# Substitutions in a helical minibinder against a Dabb family protein

The target was a Dabb family protein from Microbacteriaceae, and the binder was a 70-residue minibinder.

Target sequence: MIRHVVMFKFADTFTAPLQQQWLAGLDTLVGQVPGLRSLSVGRDVLGSERSWNVALVAEFDTLAQVAGYATHPLHLPLIALSGPNCDDIVSVDYEWPDHTEMETKR

Starting binder sequence: SEEARRMRERITVWAHRSLRKQARHRARVRQMLADGEITPREFEIRMTRSGGRVETLRALLAQTAREARQ

Predicted complex (target, then binder):
Amino acid sequence: MIRHVVMFKFADTFTAPLQQQWLAGLDTLVGQVPGLRSLSVGRDVLGSERSWNVALVAEFDTLAQVAGYATHPLHLPLIALSGPNCDDIVSVDYEWPDHTEMETKR
Amino acid sequence: SEEARRMRERITVWAHRSLRKQARHRARVRQMLADGEITPREFEIRMTRSGGRVETLRALLAQTAREARQ
Repeated sequence: MIRHVVMFKFADTFTAPLQQQWLAGLDTLVGQVPGLRSLSVGRDVLGSERSWNVALVAEFDTLAQVAGYATHPLHLPLIALSGPNCDDIVSVDYEWPDHTEMETKR
Repeated sequence: SEEARRMRERITVWAHRSLRKQARHRARVRQMLADGEITPREFEIRMTRSGGRVETLRALLAQTAREARQ
């Protein structure tokens, strides 16, 4: 399983209405994107000098499905909101254990 | 409408910049395969993701151009 982690640093042009539209669109993705099992998005609450504005954590069945998500029709309008209105976006994709294997064998 | 025009301009600038980033990234990925740093399977996945991003960026530019003509 793949955990897809993205952090967003907003530009001043990412106004509150645009952010709301973007967050609402993200909320629709689970159950519609192949292999996307969960998606969590949250605003930073610490506000330190090192803090960015939003983190997204998604879980996909396979790395190939993370790659295929790039062309999904629901993704295009979300990219149009975040891409031009962020100062930076970074991501990490990492494998995480199948939780059913270890705990169920005890 | 002025806000829409400014937004289309931001999308256009960002999309062209992002396409250039994807071209550099694909060159880097090809080099990683040649150097043995990634497997052929990893290469295929990374190139598929980059190709999808390129197609998405080009679709966005085409949509933005159509809207500007209206």

The site was a largely nonpolar, mostly helical stretch of the target from L63 to G83, together with loop residues T13, P84 and N85. On helix 1 of the starting binder, R10 rested against target T13, while W14 covered target I79, G83 and P84 and hydrogen-bonded to the G83 backbone. On helix 2, I45 met target L63, T56 hydrogen-bonded to the backbone of target A70, and L60 lay against target L76 and A80.

All structures and binding outcomes here were predicted by computer, not measured. Each design was made from, and compared with, the best one so far, called the reference.

## Design 1: R10N+W14V+G52W

With R10N+W14V+G52W, predicted binding suffered greatly, and the binder could not be placed reliably. The substitutions shortened R10 and W14, the main contact residues of helix 1, and put a bulky ring where G52 had grazed target T71. Lost contact or crowding could each have contributed.

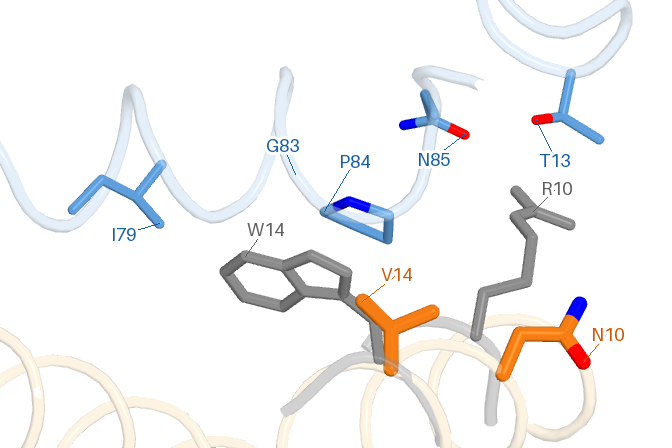
W14V and R10N laid onto the reference pose, with old side chains in gray, new ones in orange, and target T13, I79, G83, P84 and N85 in blue. Dashes in these pictures mark polar contacts in a single prediction; a bond that most other predictions lack is treated as absent in the text.

## Design 2: R10N

As for R10N alone, the binder ended up with worse predicted binding and no dependable pose. Asparagine is much shorter than arginine and uncharged, so it probably could not keep the contact with target T13.

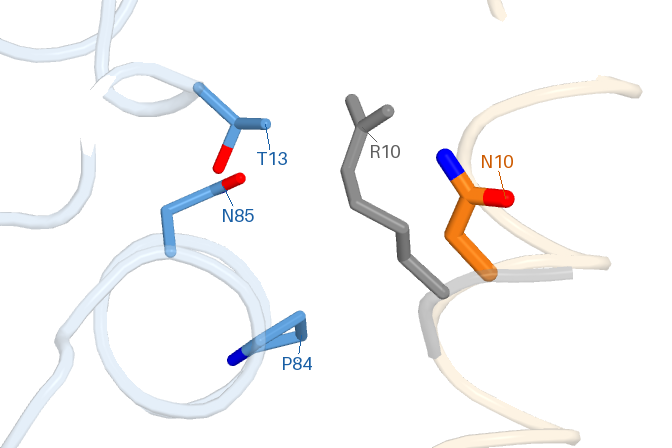
R10N beside target T13, P84 and N85.

## Design 3: M7V+R10L+R41V

M7V+R10L+R41V was a large loss for predicted binding, and the binder's position became uncertain. M7 had only brushed target A80, P84 and N85, and R41 had no stable contact. That made the removal of R10 from target T13 a plausible cause, although the substitutions were not separated.

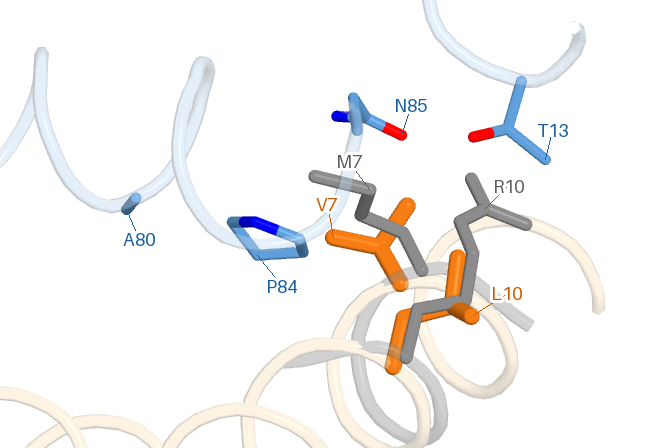
R10L and M7V with target T13, A80, P84 and N85.

## Design 4: W14L+R49I+T56R

Introducing W14L+R49I+T56R gave much looser predicted binding, with no trustworthy pose. Leucine lacks the ring NH that W14 offered to the backbone of target G83, and arginine may have been too large where T56 bonded to target A70. R49 had made only slight contact with target H4.

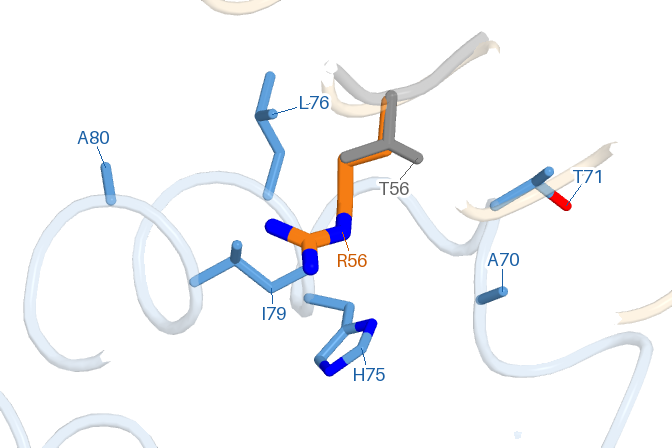
T56R laid onto the reference pose, with target A70, T71, H75, L76, I79 and A80.

## Design 5: R49N

With R49N, predicted binding improved, and this design became the reference. The helix 2 residue traded a faint contact with target H4 for a faint one with A67, which explained little. Removing a long, charged side chain from beside a nonpolar surface may have helped.

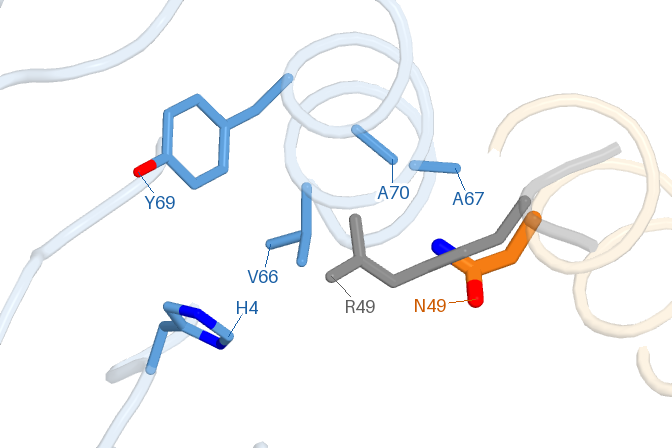
R49N near target H4, V66, A67, Y69 and A70.

## Design 6: I11H+W14F+I45R

As for I11H+W14F+I45R, the binder was predicted to bind far worse, and its placement was unreliable. Polar side chains replaced I11, at the edge of target A80 and P84, and I45, against target L63. Phenylalanine kept position 14 aromatic but had no donor for the hydrogen bond to target G83. Any of these could have mattered.

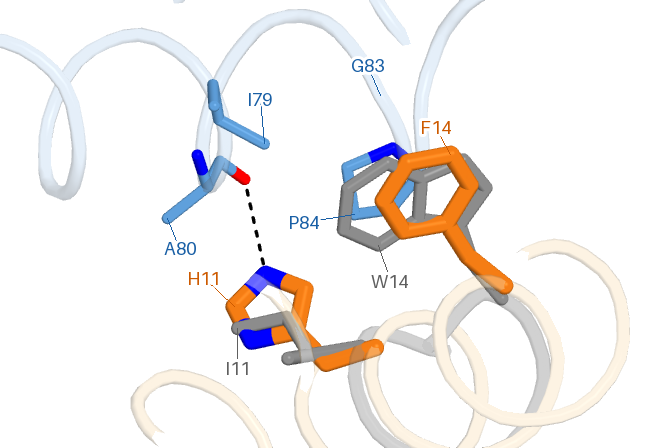
W14F and I11H with target I79, A80, G83 and P84.

## Design 7: T56W+L60V+Q63A

T56W+L60V+Q63A was a heavy loss for modelled binding. W56 lay across target L76, I79 and A80 but gave up the hydrogen bond to A70, and the binder shifted. V60 lost leucine's contacts with target L76 and A80, and binder A63 lost a light touch on L76. The large ring may have displaced helix 2 while its neighbours became too short to reach.

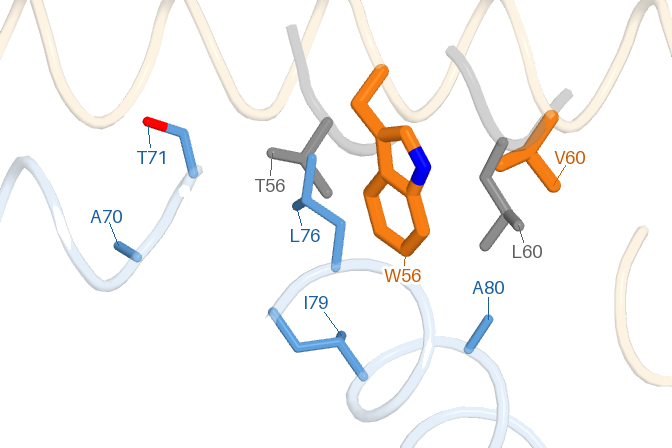
T56W and L60V with target A70, T71, L76, I79 and A80.

## Design 8: M7N+R10H+T56V

In the case of M7N+R10H+T56V, computed binding suffered badly. In the reference, R10 touched target T13 and also hydrogen-bonded to N85, whereas H10 leaned on P84 and bonded to its backbone. V56 exchanged the bond to target A70 for contact with L76 and I79, and N7 lost methionine's light contacts. The new interactions apparently did not make up for the old.

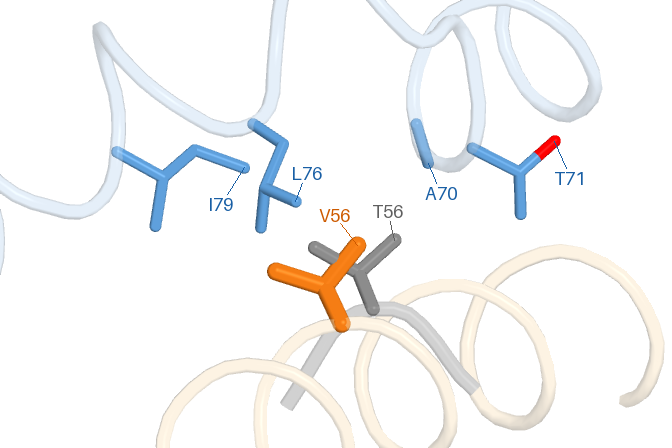
T56V with target A70, T71, L76 and I79.

## Design 9: G52N

Introducing G52N left predicted binding about steady, so it was not kept. Where glycine had only grazed target T71, asparagine settled against it and hydrogen-bonded to the A67 backbone, and binder E55 also reached T71. The cost of stripping water from the amide may have offset these additions.

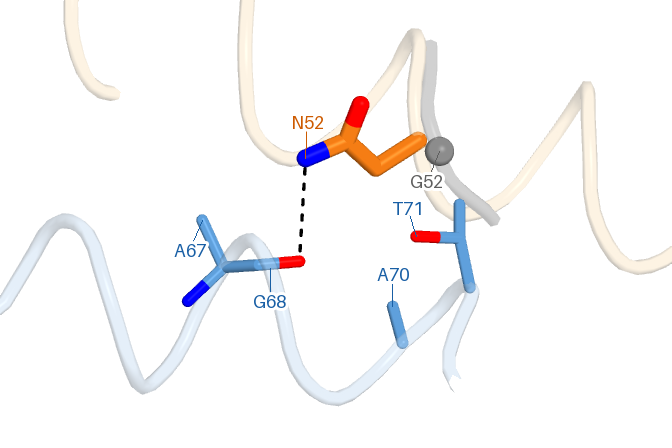
G52N with target A67, G68, A70 and T71.

## Design 10: W14S

As for W14S, the binder ended up binding worse in the prediction. Serine kept the hydrogen bond to target G83 and the contact with P84, but no longer covered I79 and G83. Binder T56 gained contact with target L76 and I79, and L60 with I79, without rescuing the design. This suggested that tryptophan's broad surface mattered beyond its hydrogen bond.

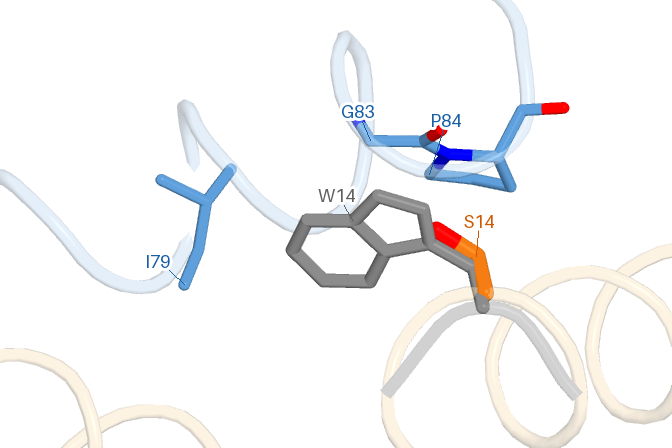
W14S beside target I79, G83 and P84.

## Design 11: E55D

E55D was roughly neutral for predicted binding and was not kept. Neither acidic side chain made lasting contact with the target from this helix 2 position.

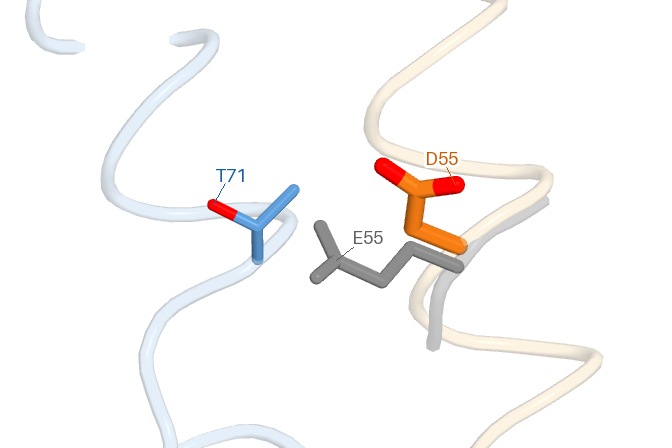
E55D near target T71.

## Design 12: L60I

Introducing L60I gave tighter predicted binding, and it joined R49N in the reference. Isoleucine kept the contacts with target L76 and A80 and added I79. The two side chains are the same size, so branching closer to the backbone probably fitted this hydrophobic patch better.

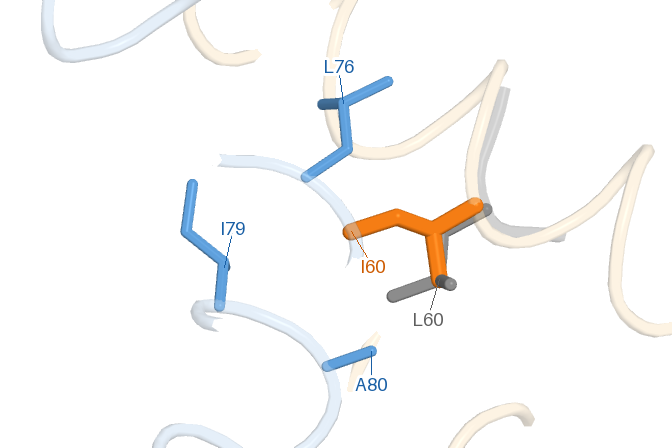
L60I with target L76, I79 and A80.

## Design 13: T56Q

With T56Q, modelled binding suffered. In the new reference, T56 rested on target L76. Glutamine kept that contact, reached I79 and hydrogen-bonded to the A70 backbone, but binder I60 lost its contact with target A80. The local gain may have come at the expense of the neighbouring fit.

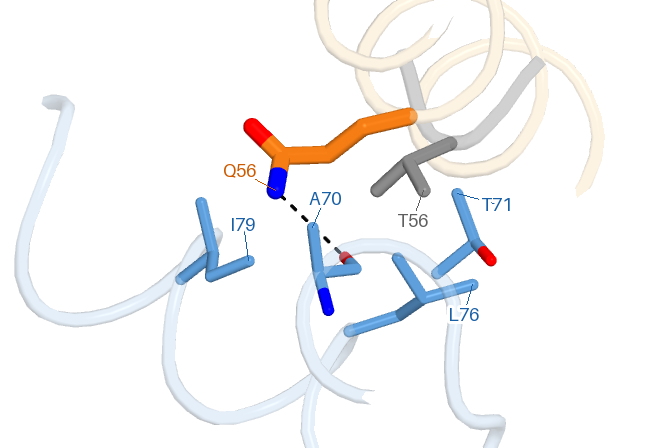
T56Q with target A70, T71, L76 and I79.

## Design 14: N49L+T56Q+T64A

As for N49L+T56Q+T64A, the binder was expected to bind worse. L49 sat more firmly on target A67 than asparagine had, and Q56 again bonded to target A70 and touched L76 and I79. Binder position 64 had no stable contact before or after. The added substitutions appeared insufficient to offset T56Q.

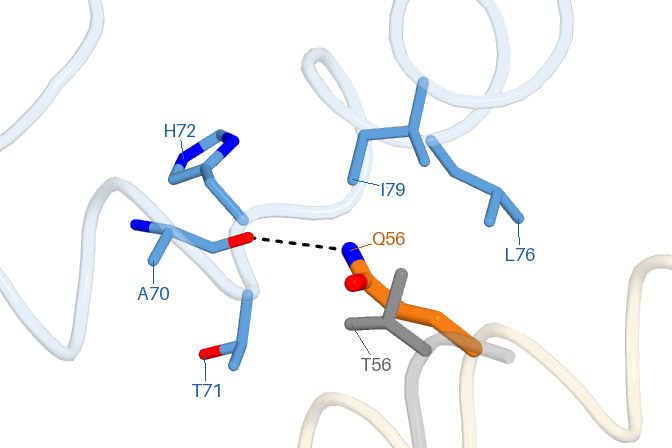
T56Q with target A70, T71, H72, L76 and I79.

## Design 15: E55L

E55L was about neutral for computed binding and was not kept. Leucine, like glutamate, found no regular partner on the target. Together with E55D, this suggested that neither length nor charge mattered much here.

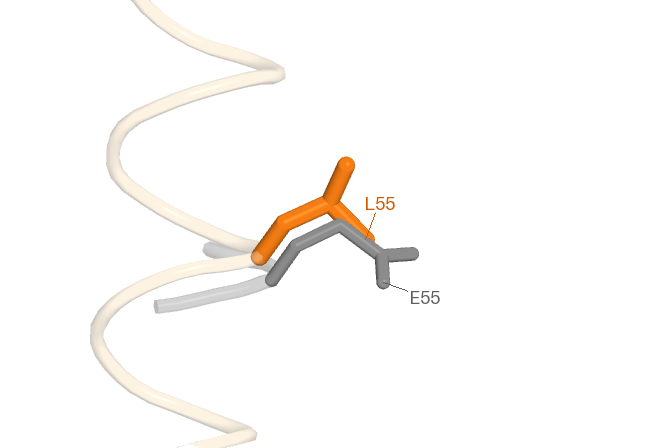
E55L, with no target residue close enough to be drawn.

## Design 16: R10V

Introducing R10V gave far looser predicted binding, and no reliable pose emerged. Valine cannot form arginine's side-chain hydrogen bond to target N85 and was probably too short to reach T13.

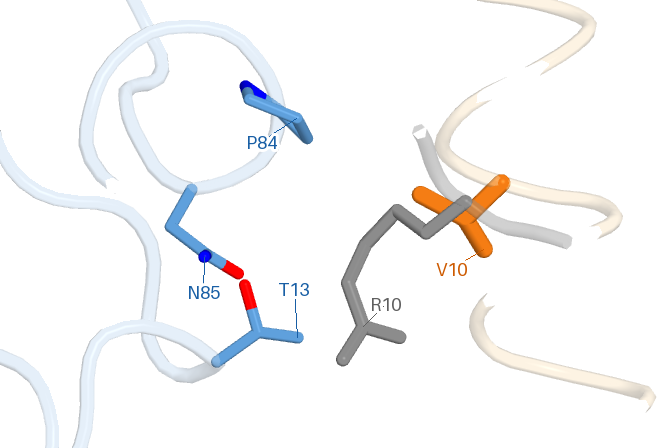
R10V beside target T13, P84 and N85.

## Design 17: R10S

With R10S, predicted binding suffered severely. Serine lost the contacts with target T13 and N85 and only skimmed P84. The binder shifted, and its M7 came away from target L81. As with R10N, polarity without reach seemed insufficient.

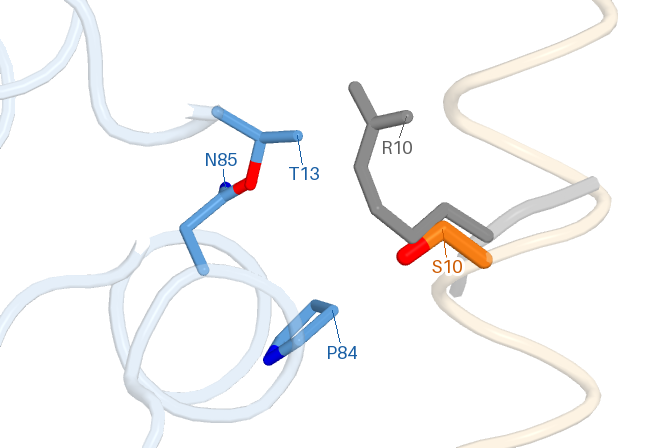
R10S beside target T13, P84 and N85.

## Design 18: N49M+G52A+T56Q

As for N49M+G52A+T56Q, the binder ended up with better predicted binding and became the reference. M49 spread over target V66 and A67, where asparagine had only brushed A67, and A52 also met A67. Q56 hydrogen-bonded to the target's A70 backbone and lay against A70, L76 and I79. Binder E55 gained contact with target T71, while I60 again lost A80.

Since T56Q alone had been unfavourable, the gain probably depended on the nonpolar contacts around target A67. Neither N49M nor G52A was tested alone, so their shares were unknown.

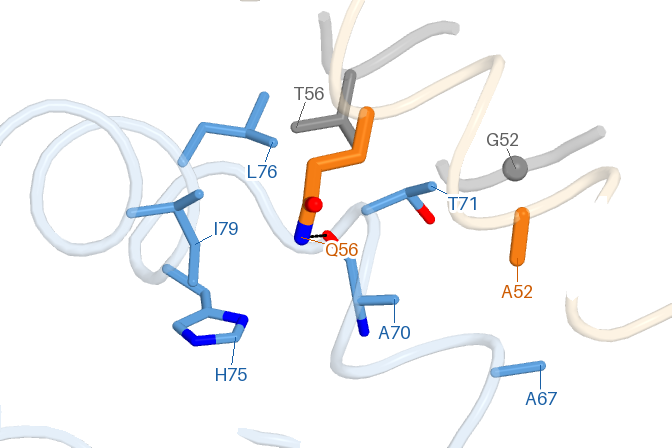
T56Q and G52A with target A67, A70, T71, H75, L76 and I79.

## The final binder

Design 18 was the best overall and was predicted to bind far better than the start, with a confidently modelled interface. It differed from the start by R49M+G52A+T56Q+L60I, all on helix 2.

Final binder sequence: SEEARRMRERITVWAHRSLRKQARHRARVRQMLADGEITPREFEIRMTMSGARVEQLRAILAQTAREARQ

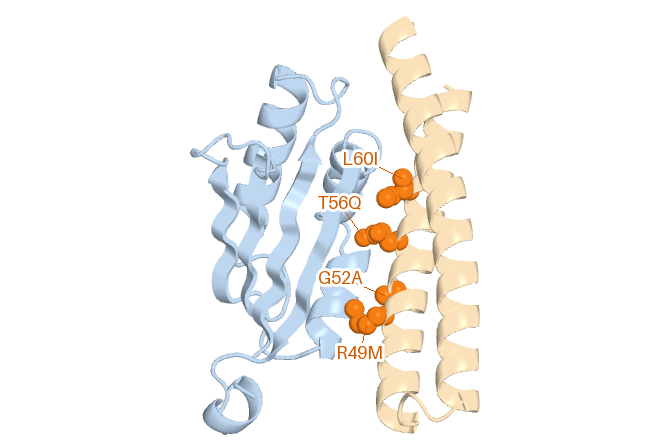
The final complex, with the target in pale blue, the binder in pale orange and the side chains that differ from the start as orange spheres.

## What the target wanted from a binder

On binder helix 1, the predictions favoured arginine at position 10, long enough to reach target T13 and N85, and tryptophan at 14, covering target I79, G83 and P84 while bonding to the G83 backbone. Every design that replaced either fared worse.

On helix 2, they favoured nonpolar side chains: I45 on target L63, M49 on V66 and A67, a small A52 on A67, and I60 on L76 and I79. Of these, only I60 was supported by a single substitution. Glutamine at 56, bonded to the target's A70 backbone, was favoured only alongside M49 and A52, while position 55 tolerated both replacements tried.

The predictions argued against shorter side chains at binder positions 10 and 14. Less certainly, since the evidence came from combined substitutions, they also argued against arginine at 45, tryptophan or arginine at 56, and valine at 60. An added hydrogen bond did not by itself ensure better predicted binding.